The binder covered a surface of a YqcC-like domain-containing protein from an unclassified Halothiobacillus, where loops rich in proline, alanine and phenylalanine ran beside helices bearing aromatic side chains.

Target sequence: MGGAIMASKTPSASELFSLLDEIAHILREIGLNTERPTDAAMASTAPFCFDTLAFHAWLEWVFLPRMQQTIEQERNLAAPCNIAPLAEYQFATYAEPTHHLLALLTELDTQINAYFHLPMENQK

Starting binder, an 88-residue minibinder: MSLKKKLRKYLLKRLSKIFKEKKTVKNGKILVISIVNYFYAFTDEITDKTIDSLVDKIKEMLEEFGVYIDKEELKKELKKAYKELKKQ

Folding the sequences together gives this model.
């Protein structure tokens, strides 16, 4: 789990794309992939589209593609990525086996913040 | 510092005071901060409507942890801060 990443503190864009693909793959593997939501649902102004999308649908159709675009377009993030705690909270009621997905999302927070030189948000 | 980063910093400072005054537990703080970070990282346009939605979600999450805030006051403060920062 930490091979090439352990050899470098700052991941490459290619390594991030691989992680994003792996997350999308796990969503399919555990049966959480969906058909594409309507454009109206995806245009919600609520955080995570909580009024129109299930969390896993928002993850698949909004979060992952937008993160990939941000990296591809060399845009900056205005805030650290901290999706894993939200995912853990949301997935607590899921029947599906989400442990591997949560581990990947935790890794994603670390790698994204390292890539963009952002601190991990921590309330210790 | 960008407008989004300045507004995020303002909001987190305000929430930090709430967290202390209301003795908010660690998990509640972490989740609220996650909501704020997502909003500022990925919201393309900050409007009165997106500010309202953000504050509504923050209030909802805080209530899960027994913390109650005046959401209309927070909405007003954040919209005012946004307008003032935008002028700079």
């Amino acid at each position: 789990m930490g091979g090439a990443i352990m050899a470098s503190k700052t991941p490459s864009a290619s390594e991030l794309f691989s992680l994003l693909d792996e997350i999308a793959h796990i969503l399919r593997e555990i049966g959480l992939n969906t058909e594409r939501p309507t454009d109206a649902a995806m245009a919600s102004t609520a955080p995570f589209c909580f009024d129109t999308l299930a969390f896993h649908a928002w993850l698949e159709w909004v979060f992952l593609p937008r993160m990939q675009q941000t990296i591809e377009q060399e845009r900056n993030l205005a805030a650290p990525c901290n999706i894993a705690p939200l995912a853990e909270y949301q997935f607590a009621t899921y029947a599906e086996p989400t442990h591997h997905l949560l581990a990947l999302l935790t890794e994603l927070d670390t790698q994204i913040n390292a890539y963009f030189h952002l601190p991990m948000e921590n309330q210790k | 510092m960008s407008l989004k980063k300045k507004l995020r910093k303002y909001l987190l400072k305000r929430l930090s005071k709430i967290f202390k005054e209301k003795k908010t537990v660690k998990n509640g703080k972490i989740l609220v901060i996650s909501i704020v970070n997502y909003f500022y990282a990925f919201t393309d346009e900050i409007t009165d409507k997106t500010i309202d939605s953000l504050v509504d979600k923050i209030k909802e999450m805080l209530e899960e942890f027994g913390v109650y805030i005046d959401k209309e006051e927070l909405k007003k403060e954040l919209k005012k801060a946004y307008k003032e920062l935008k002028k700079q």

All structures and binding effects here came from computation rather than measurement. The binder's second helix lay across the target's Pro47, Phe48, Trp58 and the stretch from Ala79 to Tyr89. Its first helix met target Ala78 to Pro80, and its third reached Thr45 to Phe50 and Tyr89. Each mutant was compared with the parent, the best design up to that point. Mutated positions always belong to the binder.

Engineered into the parent, leucine 54 to arginine greatly loosened predicted binding. This third-helix leucine had only grazed target Pro47, yet the mutant could not be placed reliably. A long, charged side chain probably fitted badly beside that nonpolar loop.

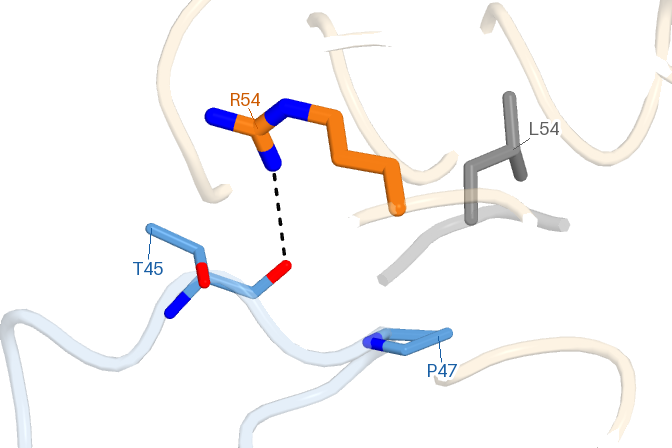
Leucine 54 to arginine near target Thr45 and Pro47, with the old side chain gray, the new one orange and target residues blue. Here and below, any dashes link polar atoms that lie close in one sampled model; some don't hold up in repeat predictions, and the text doesn't count them.

Applied together, lysine 4 to tyrosine, asparagine 37 to methionine, tyrosine 38 to glycine and glutamate 60 to threonine strongly disfavored modelled binding. No trustworthy complex emerged. Binder Tyr38 had rested against target Pro47, Phe48 and Trp58, hydrogen bonding to the tryptophan. Glycine could do none of this, although the other mutations may have contributed.

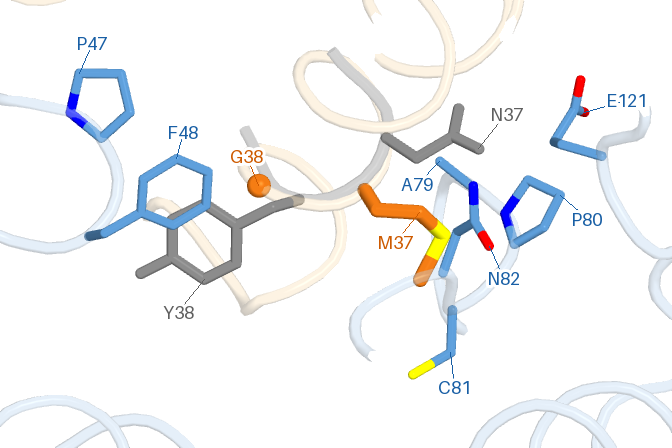
Asparagine 37 to methionine and tyrosine 38 to glycine, with target Pro47, Phe48, Pro80 and Asn82.

Predicted affinity for arginine 8 to lysine, lysine 26 to valine, asparagine 37 to arginine and lysine 57 to leucine was severely compromised. Binder Arg8 had formed a salt bridge with target Glu121 and, like Asn37, had touched the target's Ala79 and Pro80. The mutant's position was too uncertain to show which change mattered.

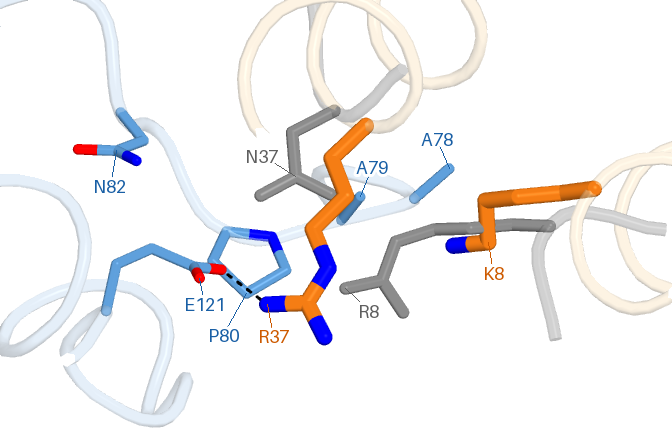
Asparagine 37 to arginine and arginine 8 to lysine, with target Ala79, Pro80, Asn82 and Glu121.

With lysine 29 to arginine, the mutant was expected to rank below the parent as a binder. The lysine had no stable partner, and the arginine merely brushed target Lys124. Binder Asn37 lost target Pro80 while Glu64 gained a hydrogen bond to target Tyr89, leaving no clear explanation.

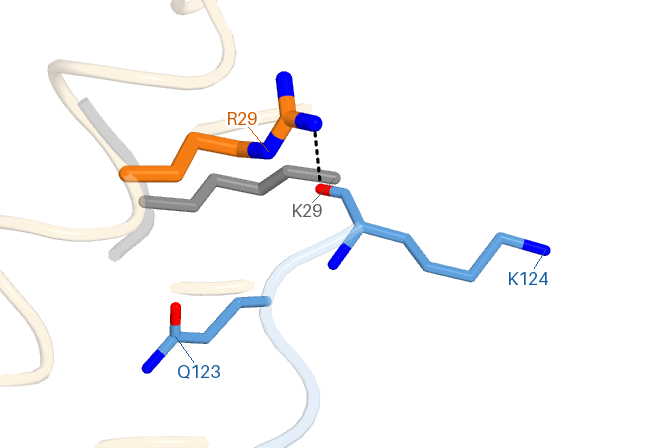
Lysine 29 to arginine near target Gln123 and Lys124.

The computed outcome of serine 34 to tyrosine, aspartate 44 to tyrosine and threonine 50 to glutamine was a large loss of binding. No dependable arrangement was found. Binder Ser34 had hydrogen bonded to target Asn82, including its backbone, and a bulky ring may not have fitted there, though it was not tested alone.

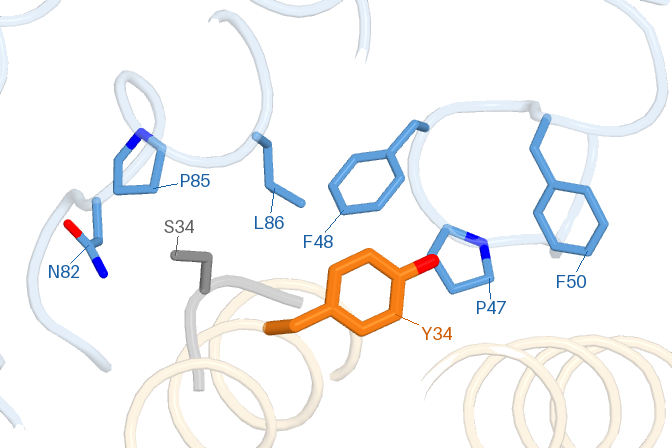
Serine 34 to tyrosine among target Phe48, Asn82, Pro85 and Leu86.

Introduced into the parent, lysine 5 to glutamate, glycine 28 to alanine, tyrosine 40 to phenylalanine and valine 67 to threonine roughly preserved predicted binding. Position 5 still touched target Ala78 despite its reversed charge, position 40 still skimmed Ala78 and Ala79, and the others stayed clear of the target. These sites appeared tolerant, but the mutations were not kept.

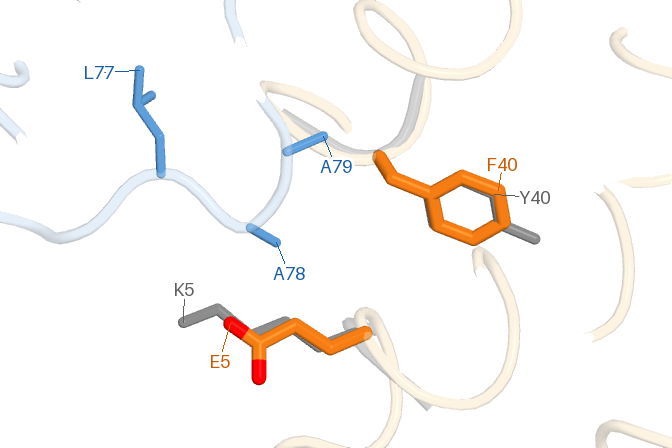
Lysine 5 to glutamate and tyrosine 40 to phenylalanine beside target Leu77, Ala78 and Ala79.

Together, lysine 29 to leucine, isoleucine 30 to methionine and lysine 49 to arginine were predicted to disfavor binding strongly. Methionine kept the isoleucine's contacts with target Pro85 and Gln123. However, binder Ser34 lost a hydrogen bond to target Asn82, and Tyr38 traded Pro47 and its bond to Trp58 for Phe63 and Ile83. The harm may have come from this shift at the centre.

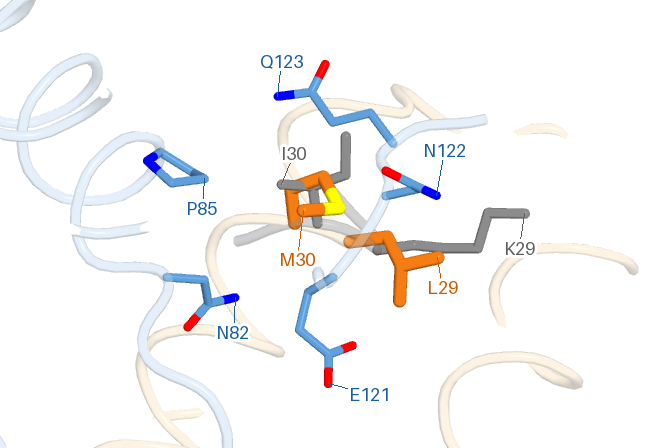
Isoleucine 30 to methionine and lysine 29 to leucine near target Pro85, Glu121 and Gln123.

Modelled affinity for leucine 31 to glycine fell sharply, and the mutant had no credible placement. The leucine had nestled against target Pro85, Leu86 and Tyr89. Glycine removed that hydrophobic cover and, being flexible, may also have weakened the second helix.

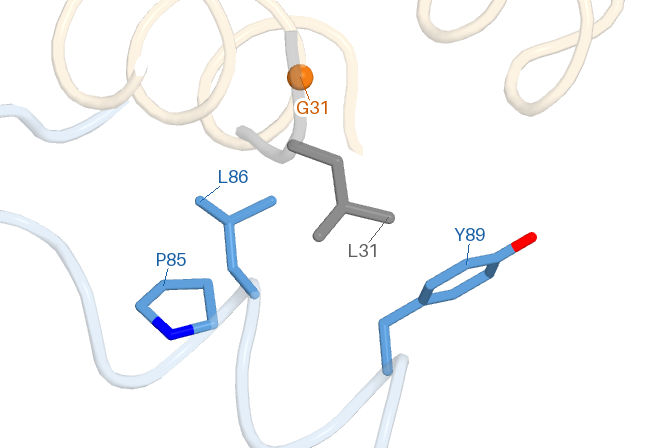
Leucine 31 to glycine facing target Pro85, Leu86 and Tyr89.

With isoleucine 30 to arginine, tyrosine 38 to glutamate and lysine 57 to leucine, the binder ranked far above the parent in predicted binding. Arg30 kept target Pro85 and added a salt bridge to Glu88. Glu38 left the tyrosine's partners and hydrogen bonded to the backbone of target Asn82 and Ile83, despite the like charge of nearby Asp109. Leu57 added target Phe48 to the lysine's Pro47 and Phe50. Backbone amides suit a carboxylate, but no mutation could be credited separately. This mutant became the parent.

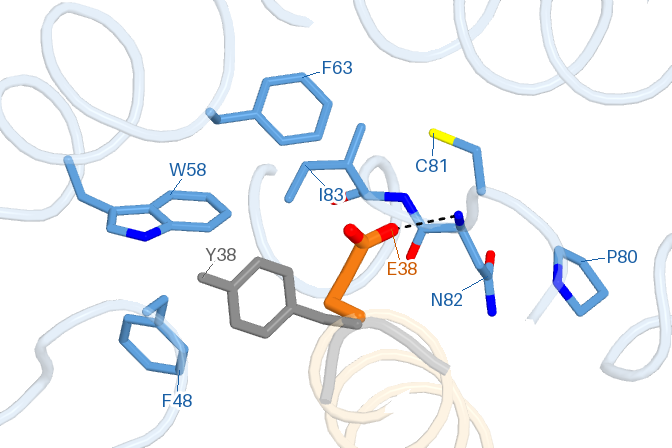
Tyrosine 38 to glutamate among target Phe48, Trp58, Asn82 and Ile83.

The predicted outcome of leucine 57 to serine was a further gain in binding. Serine gave up target Phe48 but kept Pro47 and Phe50. Binder Leu31 gained target Pro85 and Ile35 gained Pro47, while Glu38 lost its bond to the Asn82 backbone. The smaller side chain may have let the second helix settle differently. Serine was carried forward.

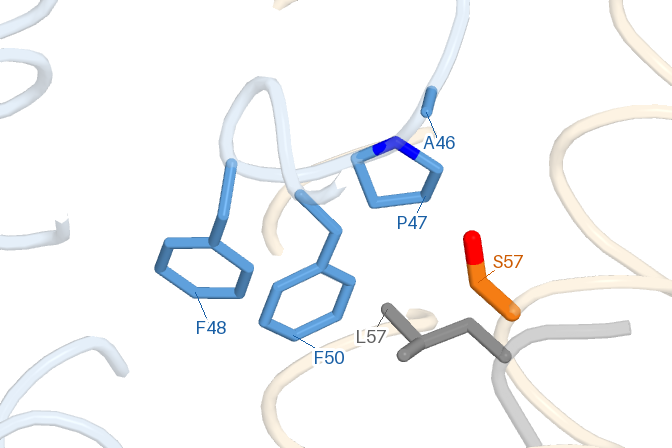
Leucine 57 to serine beside target Pro47, Phe48 and Phe50.

Built into that parent, lysine 5 to glutamine, serine 16 to alanine, lysine 29 to arginine and asparagine 37 to aspartate tightened computed binding. Asp37 retained the hydrogen bond to target Asn82 and released Ala79, while binder Arg8 gained target Pro80 and Ser34 gained Pro85. Gln5 still met target Ala78, and positions 16 and 29 had no lasting contact. All four were kept, including the arginine that had fared worse alone, so a successful group did not vouch for each member.

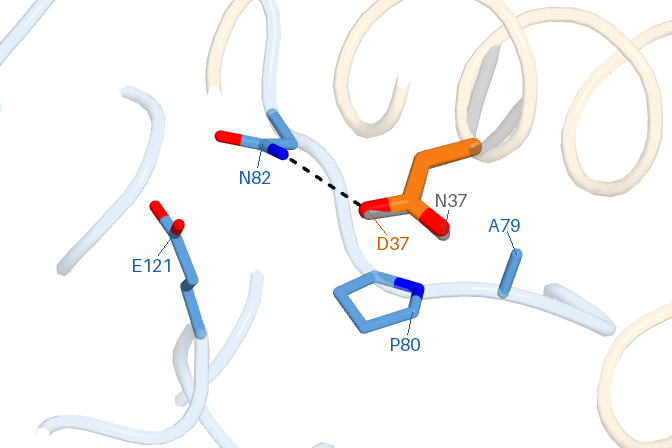
Asparagine 37 to aspartate near target Ala79, Pro80 and Asn82.

Applied to the new parent, arginine 8 to tyrosine, glutamate 38 to tyrosine and serine 57 to lysine heavily disfavored predicted binding. Glu38 had by now settled against target Pro47, Phe48 and Trp58, hydrogen bonding to the Phe48 backbone. Tyrosine kept only Trp58. Tyr8 lost target Pro80, and both Lys57 and binder Ile35 lost Pro47, suggesting a poorer fit along that loop.

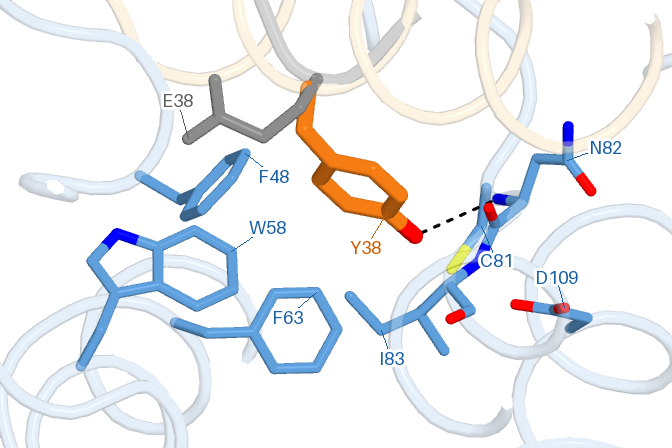
Glutamate 38 to tyrosine among target Phe48, Trp58, Phe63 and Ile83.

Expected affinity for threonine 24 to valine, aspartate 37 to asparagine and glutamate 38 to tyrosine was badly compromised. Position 24 lay off the interface, and Asn37 still bonded to target Asn82. Tyr38 kept the glutamate's neighbours but exchanged the Phe48 backbone bond for one to Trp58. The acidic pair seemed preferable, though the two were not separated here.

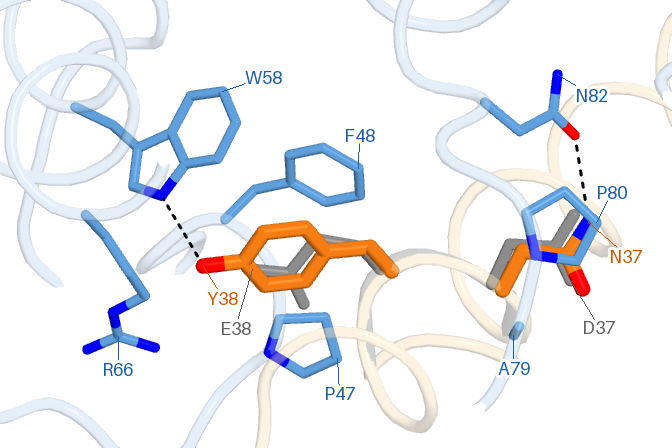
Glutamate 38 to tyrosine and aspartate 37 to asparagine, with target Pro47, Phe48, Trp58 and Asn82.

With aspartate 37 to histidine, the mutant was predicted to bind less well than the parent. Histidine kept the hydrogen bond to target Asn82 and added Pro80 and Met120, but binder Gln5 lost target Ala78 and Arg8 lost Pro80. The ring may have displaced the first helix, so its extra contacts came at a price.

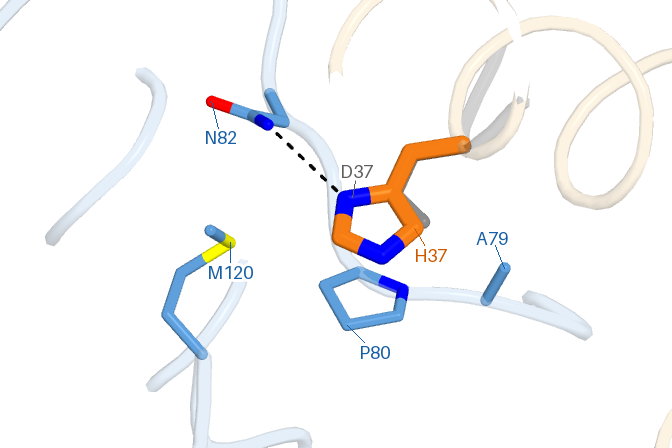
Aspartate 37 to histidine near target Pro80, Asn82 and Met120.

The modelled outcome of aspartate 37 to glutamate, aspartate 44 to valine, threonine 50 to valine and methionine 61 to proline was a large loss of binding. Glu37 held target Asn82 and reached Pro80, and again the first helix lost contacts with target Ala78 and Pro80. Pro61 scarcely reached target Tyr89, which methionine had covered, and may have distorted the third helix.

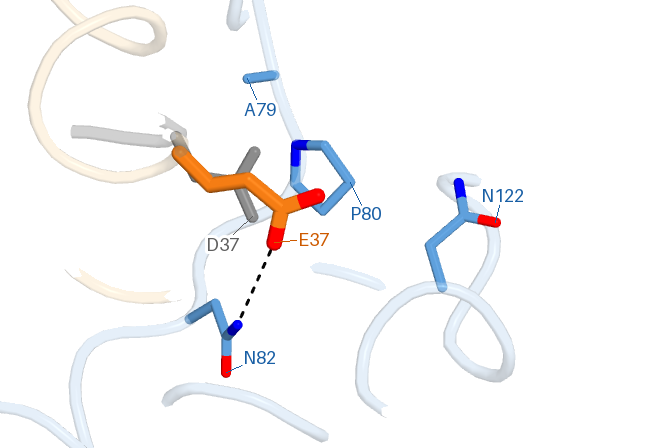
Aspartate 37 to glutamate near target Ala79, Pro80 and Asn82.

Engineered into the parent, aspartate 37 to glutamine, tyrosine 40 to asparagine and methionine 61 to leucine greatly weakened predicted binding. The partners of target Asn82 and Tyr89 had changed together, and no reliable complex remained to distinguish their effects. The result was consistent with a preference for a short residue at 37.

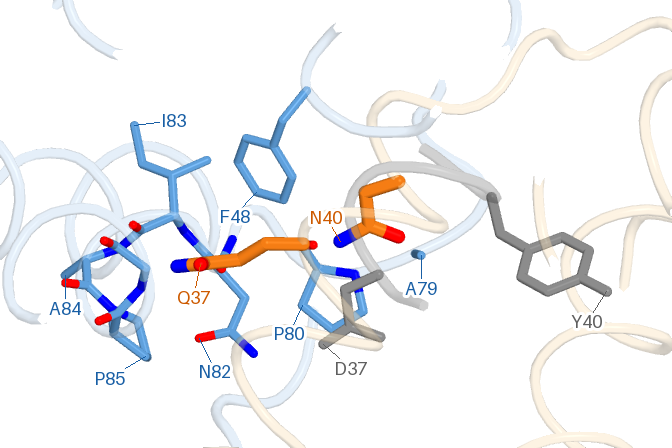
Aspartate 37 to glutamine and tyrosine 40 to asparagine, with target Ala79, Pro80 and Asn82.

Applied alone, phenylalanine 42 to glutamate disfavored computed binding. The ring, at the end of the second helix, had lain against target Phe63, Arg66 and Met67. Glutamate kept only Arg66, forming a salt bridge, and binder Glu38 also paired with that arginine while losing its Phe48 backbone bond. The new charge pairs apparently did not repay the lost hydrophobic contact and hydrogen bonding.

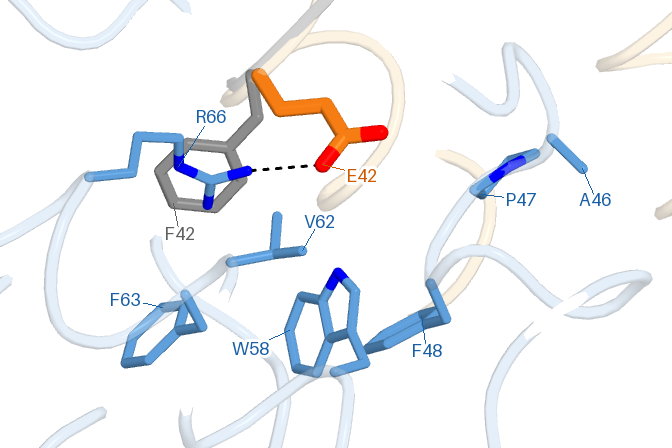
Phenylalanine 42 to glutamate among target Trp58, Phe63 and Arg66.

Predicted affinity for lysine 4 to isoleucine, leucine 31 to alanine, glutamate 38 to lysine and serine 57 to glycine dropped steeply. Ala31 no longer held the target, Lys38 retained only target Trp58, and Ile4 and Gly57 barely reached their former partners. Every site had lost contact, so the cost was plausibly shared.

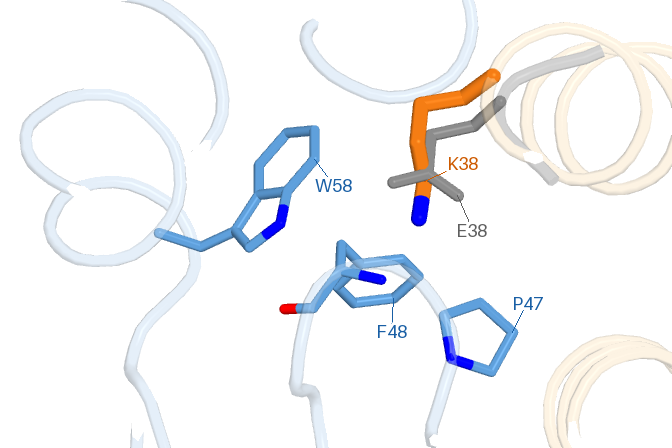
Glutamate 38 to lysine beside target Pro47, Phe48 and Trp58.

With arginine 30 to lysine, leucine 54 to isoleucine and phenylalanine 65 to tyrosine, the binder was expected to rank far below the parent. Lys30 only grazed target Pro85, and Ile54 drew away from Pro47. Tyr65 gained a hydrogen bond to target Gln90, but binder Met61 and Glu64 lost target Tyr89, and Phe42 lost its backbone bond to Arg66. Even conservative substitutions seemed able to unsettle the fit.

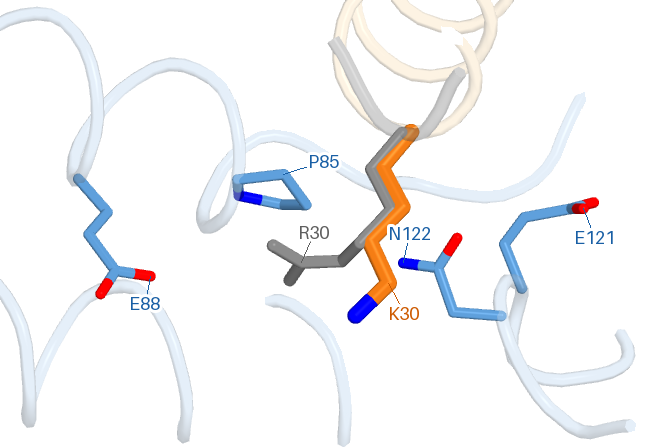
Arginine 30 to lysine near target Pro85 and Glu88.

The best design overall therefore carried Gln5, Ala16, Arg29, Arg30, Asp37, Glu38 and Ser57. It had a confidently modelled interface and was predicted to bind far better than the start.

Final binder: MSLKQKLRKYLLKRLAKIFKEKKTVKNGRRLVISIVDEFYAFTDEITDKTIDSLVDSIKEMLEEFGVYIDKEELKKELKKAYKELKKQ

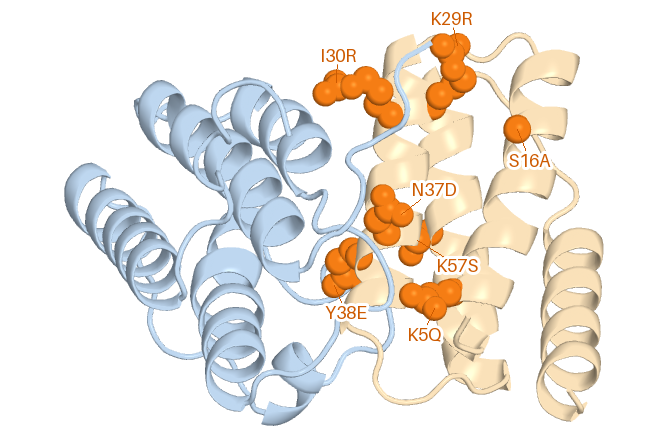
The final complex, with the target pale blue, the binder pale orange and side chains that differ from the start as orange spheres.

The predictions favored a second helix with hydrophobic anchors around a polar centre. Single mutations supported Leu31 against target Pro85, Leu86 and Tyr89, and Phe42 against Phe63, Arg66 and Met67. They also supported aspartate over histidine at 37, facing target Asn82, serine over leucine at 57, beside Pro47 and Phe50, and leucine over arginine at 54.

Grouped mutations suggested, less certainly, glutamate at 38 for the target's Phe48 backbone, arginine at 30 against Pro85 and a small serine at 34. The favored design also kept binder Arg8 on target Pro80, Ile35 on the Pro47 loop, and Met61, Glu64 and Phe65 around Tyr89. The predictions argued against shrinking Leu31, charging position 42 or 54, lengthening position 37, or accepting a new polar contact at the expense of the surrounding fit.